Minibinder design against a bacterial nucleotidyltransferase family protein

The target is a nucleotidyltransferase family protein from bacteria.

Target sequence: MTGSETLRWLVAALEQAAVPYMVVGSFASSVYGRPRTTHDLDVVIDPTAASLDAFLGALDMDRFYVDADVARDALRRRTMFNVIDSTTGWKVDLVIRKQRPFSVEEFRRKQSGTILGVPVQLATAEDVVIAKLEWALAGGSARQLDDVRGILAAHGDRLDLAYVTAWAETLGLADIWGRARAAG

Starting binder: MELTEEELKKLIFLTQQAIKALGKLMEAIEEDGADSPRAEGIYLMAVLATASVINYYARLRREKAEQQQ

Computed backbone of the complex, before any changes:
Amino acid sequence: MTGSETLRWLVAALEQAAVPYMVVGSFASSVYGRPRTTHDLDVVIDPTAASLDAFLGALDMDRFYVDADVARDALRRRTMFNVIDSTTGWKVDLVIRKQRPFSVEEFRRKQSGTILGVPVQLATAEDVVIAKLEWALAGGSARQLDDVRGILAAHGDRLDLAYVTAWAETLGLADIWGRARAAG
Amino acid sequence: MELTEEELKKLIFLTQQAIKALGKLMEAIEEDGADSPRAEGIYLMAVLATASVINYYARLRREKAEQQQ
Repeated sequence: MTGSETLRWLVAALEQAAVPYMVVGSFASSVYGRPRTTHDLDVVIDPTAASLDAFLGALDMDRFYVDADVARDALRRRTMFNVIDSTTGWKVDLVIRKQRPFSVEEFRRKQSGTILGVPVQLATAEDVVIAKLEWALAGGSARQLDDVRGILAAHGDRLDLAYVTAWAETLGLADIWGRARAAG
Repeated sequence: MELTEEELKKLIFLTQQAIKALGKLMEAIEEDGADSPRAEGIYLMAVLATASVINYYARLRREKAEQQQ
């Protein structure tokens, strides 16, 4: 059992339950920047109560662990919950989409991509940068900023830097965005 | 304190999930090693499944105590 099998299962289950989704975090960063190994899969989802219940009901409870009460509470509070694949040990972090303007815009802009050979919906390179700057400021590891620098090095001449700068200013990330760009 | 049939079934179900998680953890340690990626994920699974039992039982105790006053 590999991480691509967990990802393939996850995408199929989300699509079958009609849950809109977008892969984010380290896997999304690896598409645009420097590849690196991770066992955590981060996905933003935008379910209704009904589509969340359909997704939870499709889980094979002999293989996957989820606390259904935690999942339903995450929808109400717009937070997150985990699904753990006991076959692989992979943790899937399912983050309920926030209602703030950036989160709505980011989710609207999601695009088709491929991760580990699996077709997925994926955050844009610009929105991955913005999200990682926010995580870095909120006390994330130096790894978040390193991911941003990797995207700038690999993809930077194709990024809409005006878009990133405008959101960085709106979200209070201008200083950390300037630091990420300082080498360039 | 009296539990409804639904509350008892849920408590039993959550307890069974915790037992299953610990069983899977034991298997992963024996087969792949305690520091394997599989075991690392299942340690978390076992912690979460056990917490679900404890939290639900604590909620039931609180709710039933409030109903008895």

All structures and effects on binding are computed, not measured, with each variant judged by a model's score for the interface.

The first variant carries M45L, at a position in the binder's second helix that rests against target Tyr65, Ile84 and Ser86. The modelled interface deteriorates, so the starting design remains the parent, the best design so far. Leucine meets the same three residues, which leaves the loss unexplained by contacts, though its branched shape may fit less well.

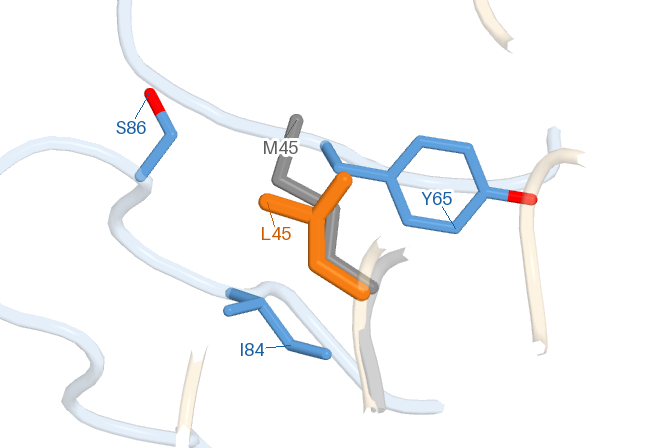
M45L beside target Tyr65, Ile84 and Ser86, with the old side chain gray, the new one orange and target residues blue. Dashes in these pictures mark polar contacts in a single prediction; the discussion ignores those that don't recur across predictions.

Next come K24N, G41A and M45F. Lys24, in the first helix, hydrogen bonds to the target's Ser86 and Asp62 backbone, Gly41 grazes target Ile84 and Gly89, and Met45 sits as before. This variant is far inferior by the score. The model cannot place it reliably, and lost hydrogen bonds or crowding could each be responsible.

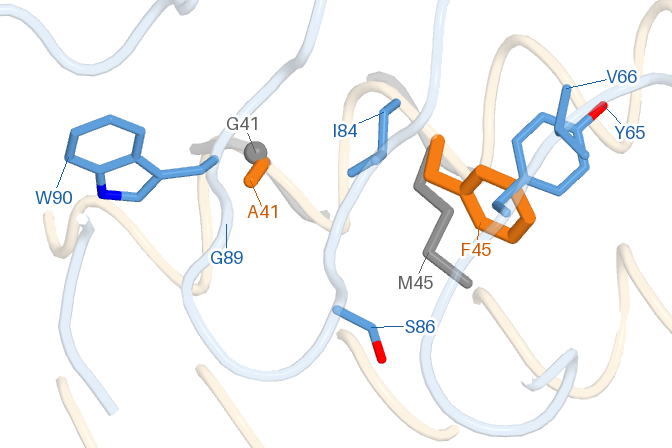
M45F and G41A overlaid on the parent's pose, near target Tyr65, Ile84, Ser86 and Gly89.

P37N replaces a second-helix proline that lies against target His39. The score is essentially unchanged, and the parent stays. Asparagine keeps that contact and adds a hydrogen bond to the backbone of target Thr88, which may only replace one made with water.

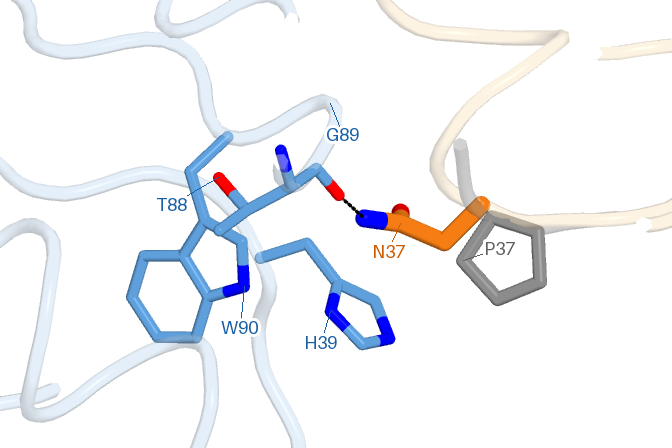
P37N with target His39, Thr88, Gly89 and Trp90.

K24Y and L48I alter the lysine bonded to target Asp62 and Ser86, and a leucine that meets target Tyr65 through packing and a backbone hydrogen bond. Together they are predicted to destabilize the complex severely. No dependable binding mode emerges, so neither can be blamed individually.

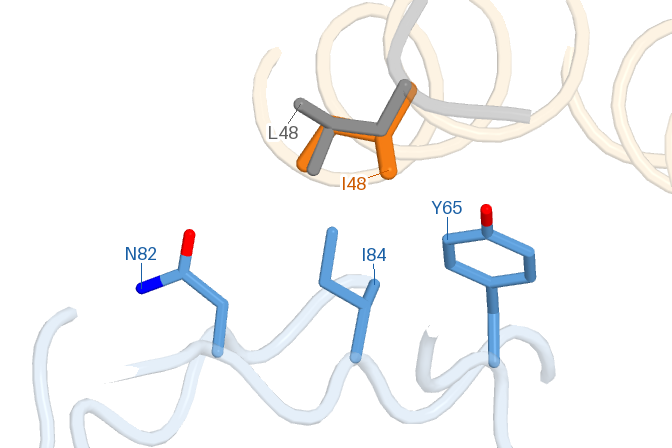
L48I with target Tyr65, Asn82 and Ile84.

P37V, M45A and A46F all fall in the second helix. Pro37 touches target His39, Met45 touches target Tyr65, Ile84 and Ser86, and Ala46 has no consistent partner. The modelled interface improves, and this variant becomes the parent. Val37 retains the histidine contact, Ala45 keeps the tyrosine and isoleucine, and Phe46 makes no stable contact. A smaller residue at 45 may let the helix settle better, but no variant isolates that change.

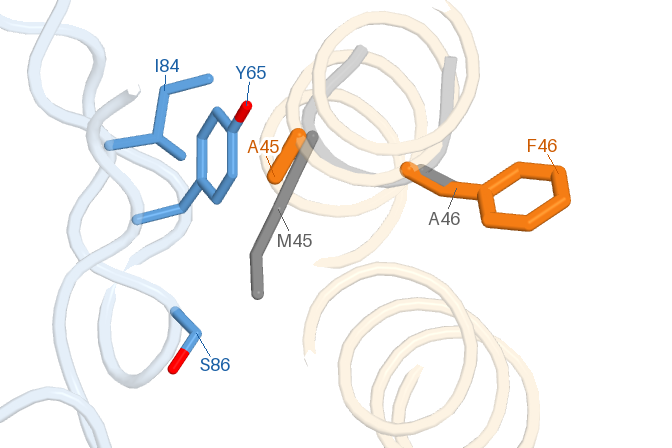
M45A and A46F with target Tyr65, Ile84 and Ser86.

The next variant combines F13E, V37P and R61K. Binder Phe13 brushes target Met61, Val37 meets target His39, and binder Arg61 has no regular partner. It is expected to be a weaker binder and is set aside. Glu13 loses touch with the target, while Pro37 keeps the histidine contact. Placing a charge near a hydrophobic methionine is one plausible cost.

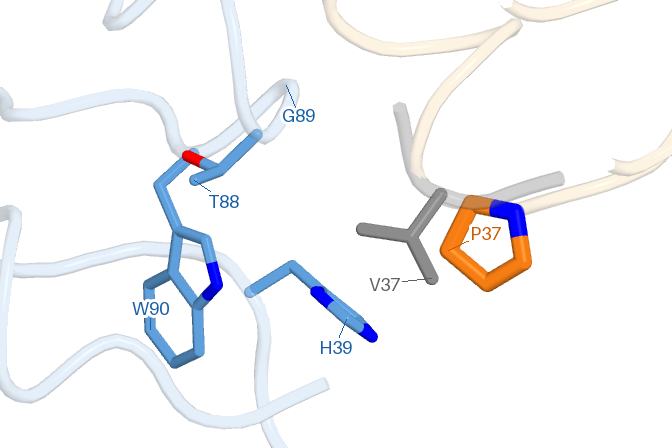
V37P with target His39, Thr88, Gly89 and Trp90.

K20S and S52K change a polar residue in each helix. Lys20 forms a salt bridge with target Asp62 and bonds to the target's Met61 backbone, while Ser52 hydrogen bonds to target Tyr65 and Asp67. By the score, the pair is inferior to the parent. Lys52 gains salt bridges to target Asp67 and Asp69, but Ser20 disengages and binder Leu48 loses its backbone bond. The gains apparently do not cover the losses.

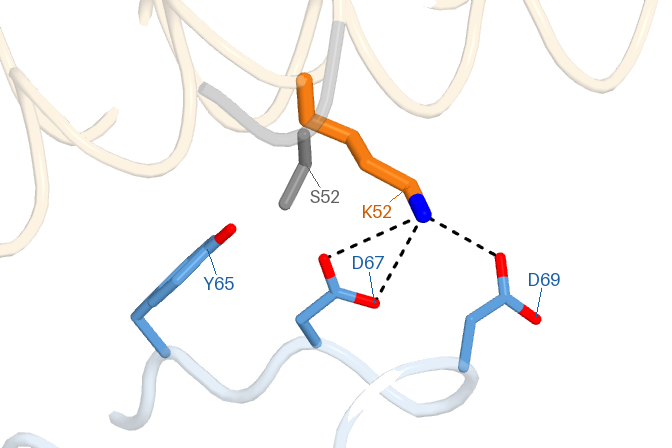
S52K with target Tyr65, Asp67 and Asp69.

K20L replaces the same lysine, and G41A the glycine next to target Ile84 and Gly89. The modelled interface deteriorates. Leu20 still touches target Asp62 but cannot pair with its charge, and Ala41 presses against target Gly89. Binder Lys24 also loses its bond to target Ser86. Either mutation could contribute.

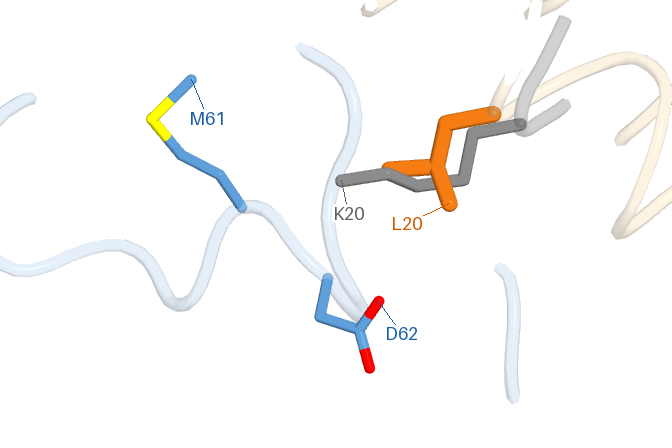
K20L with target Met61 and Asp62.

G41A alone adds a methyl group where the binder skims target Ile84 and Gly89. This is predicted to destabilize the complex. Ala41 contacts target Gly89, binder Arg38 leaves target Thr88 for the target's Ser86 backbone, and binder Leu48 loses its backbone bond. The helix probably passes too close to this loop to take a side chain without shifting.

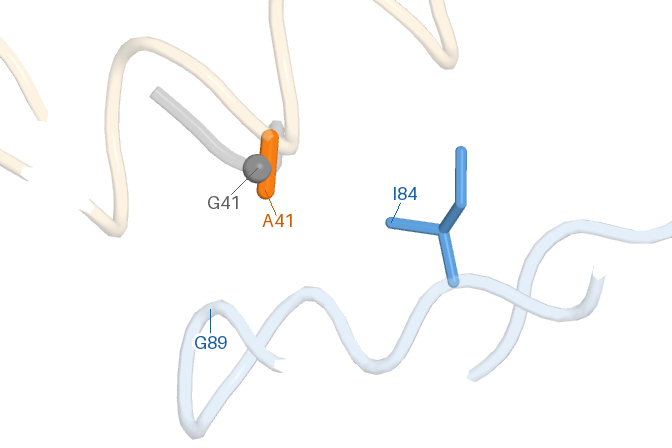
G41A with target Ile84 and Gly89.

R38S shortens the second-helix arginine lying along target loop residues Thr87 and Thr88. A much weaker binder is expected. Ser38 makes only glancing contact with those threonines and target Gly89, suggesting that it is too short to cover the loop.

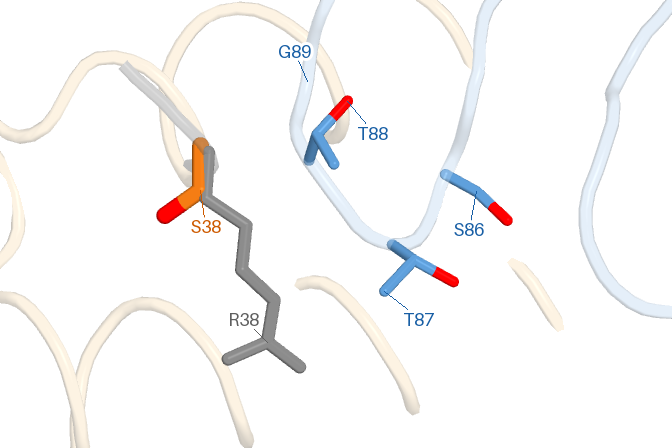
R38S with target Ser86, Thr87, Thr88 and Gly89.

Q17N, R38N and S52H arrive together. Gln17 lightly touches target Met61 and Tyr65, Arg38 covers the target's threonines, and Ser52 bonds to target Tyr65 and Asp67. The modelled interface deteriorates sharply. The pose is too uncertain to interpret, although losing the arginine may be enough, given R38S.

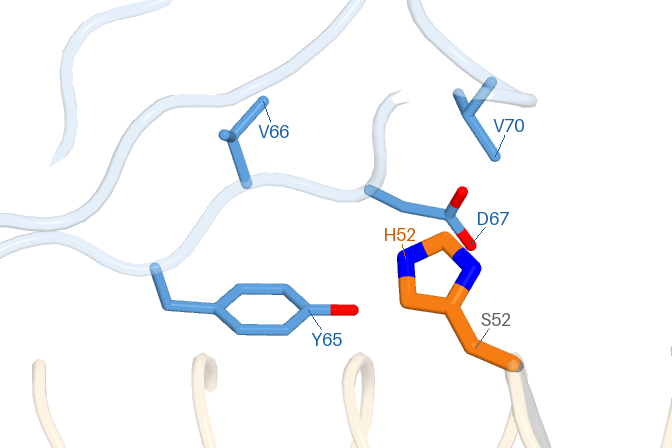
S52H overlaid on the parent's pose, near target Tyr65, Val66, Asp67 and Val70.

R38Q puts glutamine in place of the arginine on target Thr87 and Thr88. The score rates it far inferior. Gln38 holds only the second threonine. Even a fairly long polar residue is thus a poor substitute, perhaps because arginine's reach or its flat, charged tip matters.

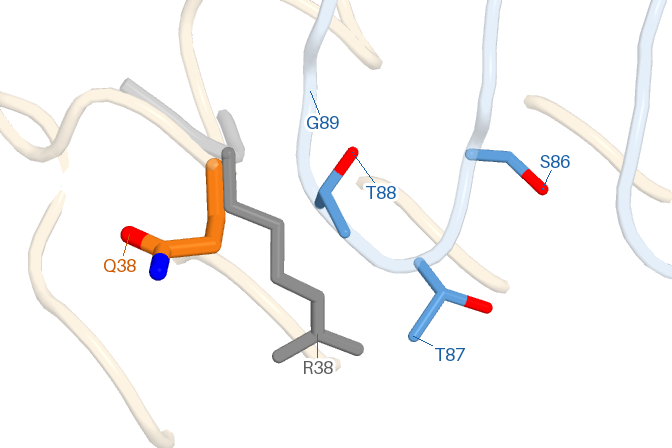
R38Q with target Ser86, Thr87, Thr88 and Gly89.

L14K changes a first-helix leucine that has no lasting contact with the target. The mutation is predicted to stabilize the complex and is carried forward. Lys14 forms salt bridges with target Asp67 and Asp69, so complementary charge is the likely reason. Binder Leu48 and Ser52 lose their hydrogen bonds to target Tyr65, which suggests those bonds are dispensable.

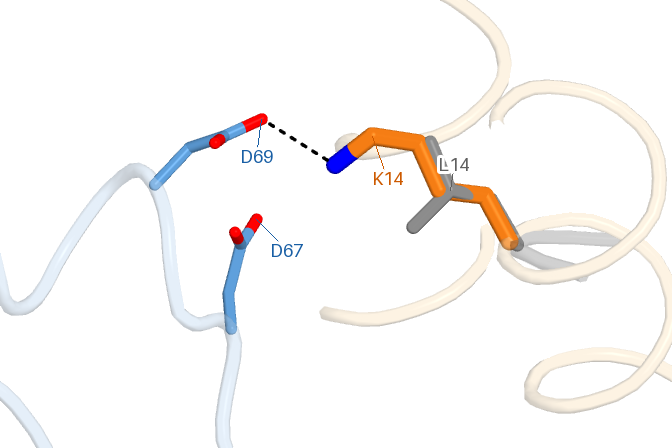
L14K with target Asp67 and Asp69.

Q17R and A21M sit a turn apart in the first helix, where Gln17 now rests on target Tyr65 and Ala21 has no settled partner. The variant is superior by the score and becomes the parent. Both new side chains contact the tyrosine, and Arg17 hydrogen bonds to the target's Phe64 backbone. Binder Leu48 also reaches target Asn82, while binder Lys20 gives up its backbone bond to target Met61. Fuller burial of the aromatic ring may explain the gain, which belongs to the pair.

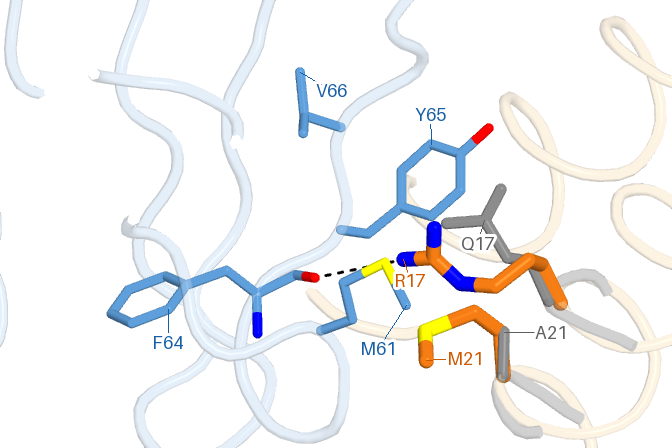
Q17R and A21M with target Met61, Phe64, Tyr65 and Val66.

L48A and A49M shift bulk along the second helix, where Leu48 touches target Tyr65 and Asn82, and Ala49 the tyrosine alone. The modelled interface deteriorates greatly. Both positions still meet the tyrosine, but binder Met21 moves off it, Ala48 misses target Asn82, and binder Lys14 loses target Asp69. The redistributed bulk seems to upset neighboring contacts.

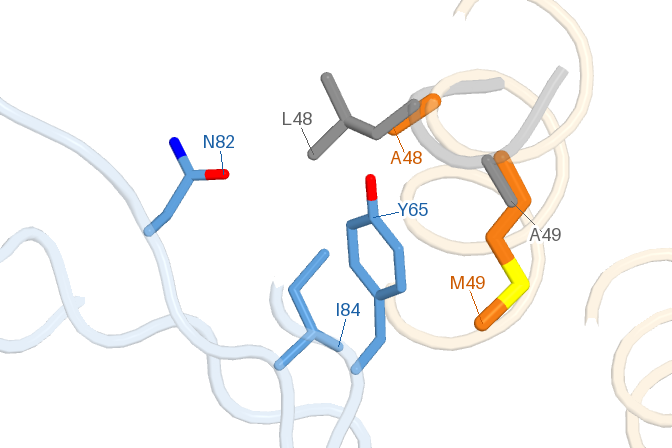
L48A and A49M with target Tyr65, Asn82 and Ile84.

L44V and A45L affect a leucine against target Ile84 and Lys91 and an alanine against target Tyr65 and Ile84. The result is expected to be a far weaker binder, and it has no trustworthy pose. Leucine at 45 may crowd the site, in keeping with M45L, and valine may lack reach at 44.

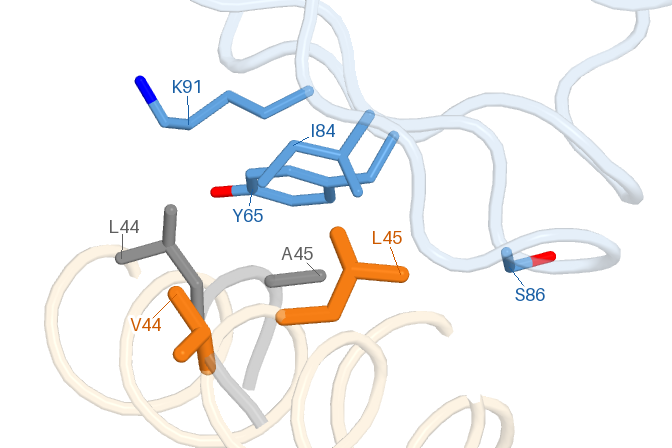
A45L and L44V with target Tyr65, Ile84, Ser86 and Lys91.

K14A, R38Q and A45E change the residues facing, respectively, the target's Asp67 and Asp69, Thr87 and Thr88, and Tyr65 and Ile84. Strong destabilization of the complex is predicted, with no clear docking position. R38Q is already costly alone, and removing salt bridges while placing a charge on a hydrophobic surface probably adds to that.

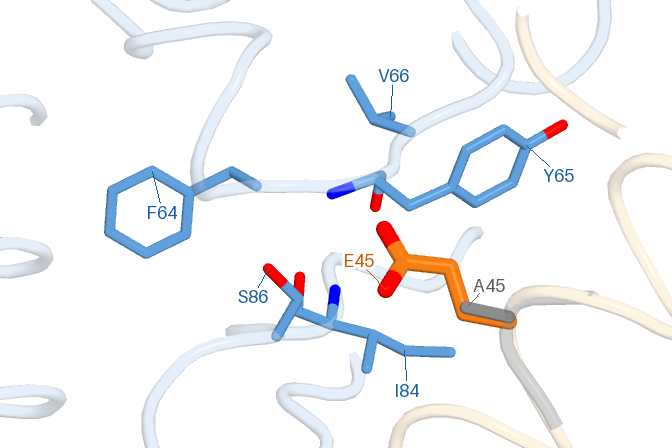
A45E overlaid on the parent's pose, near target Tyr65, Ile84 and Ser86.

M21N and R38N replace the methionine on target Tyr65 and the arginine on target Thr87 and Thr88. This variant is greatly inferior by the score. Both asparagines only skim the target, and binder Leu48 loses target Asn82. Short polar side chains seem unable to fill these spaces, though the share due to M21N is unknown.

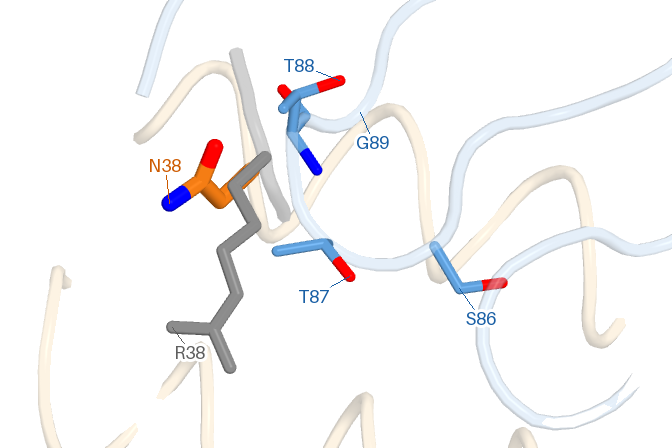
R38N with target Ser86, Thr87, Thr88 and Gly89.

The best design overall carries L14K, Q17R, A21M, P37V, M45A and A46F. It is far superior to the start by the score, and its interface is predicted with confidence.

Final binder: MELTEEELKKLIFKTQRAIKMLGKLMEAIEEDGADSVRAEGIYLAFVLATASVINYYARLRREKAEQQQ

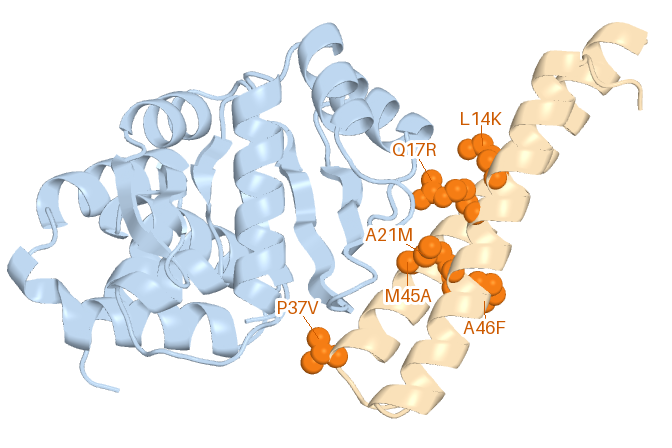
The final complex, with the target pale blue, the binder pale orange and side chains that differ from the start as orange spheres.

The predictions favor a binder that surrounds target Tyr65 from both helices, using long side chains at Arg17 and Met21, small ones at Ala45 and Ala49, and leucine at 48. Binder Leu44 extends this packing to target Ile84 and Lys91. They also favor positive charge along the first helix, with Lys10 facing target Asp69, Lys14 bridging target Asp67 and Asp69, Lys20 pairing with target Asp62, and Lys24 bonding to the target's Ser86 and Asp62 backbone. Beside the target's loop at Thr87 and Thr88, single mutations support keeping binder Arg38 and Gly41, whereas position 37 appears tolerant.

The changes most clearly disfavored are shortening binder Arg38 and adding a side chain at 41. On evidence mostly from combined mutations, the predictions also argue against bulk or charge at 45, moving bulk from 48 to 49, and giving up the lysines at 20 and 24.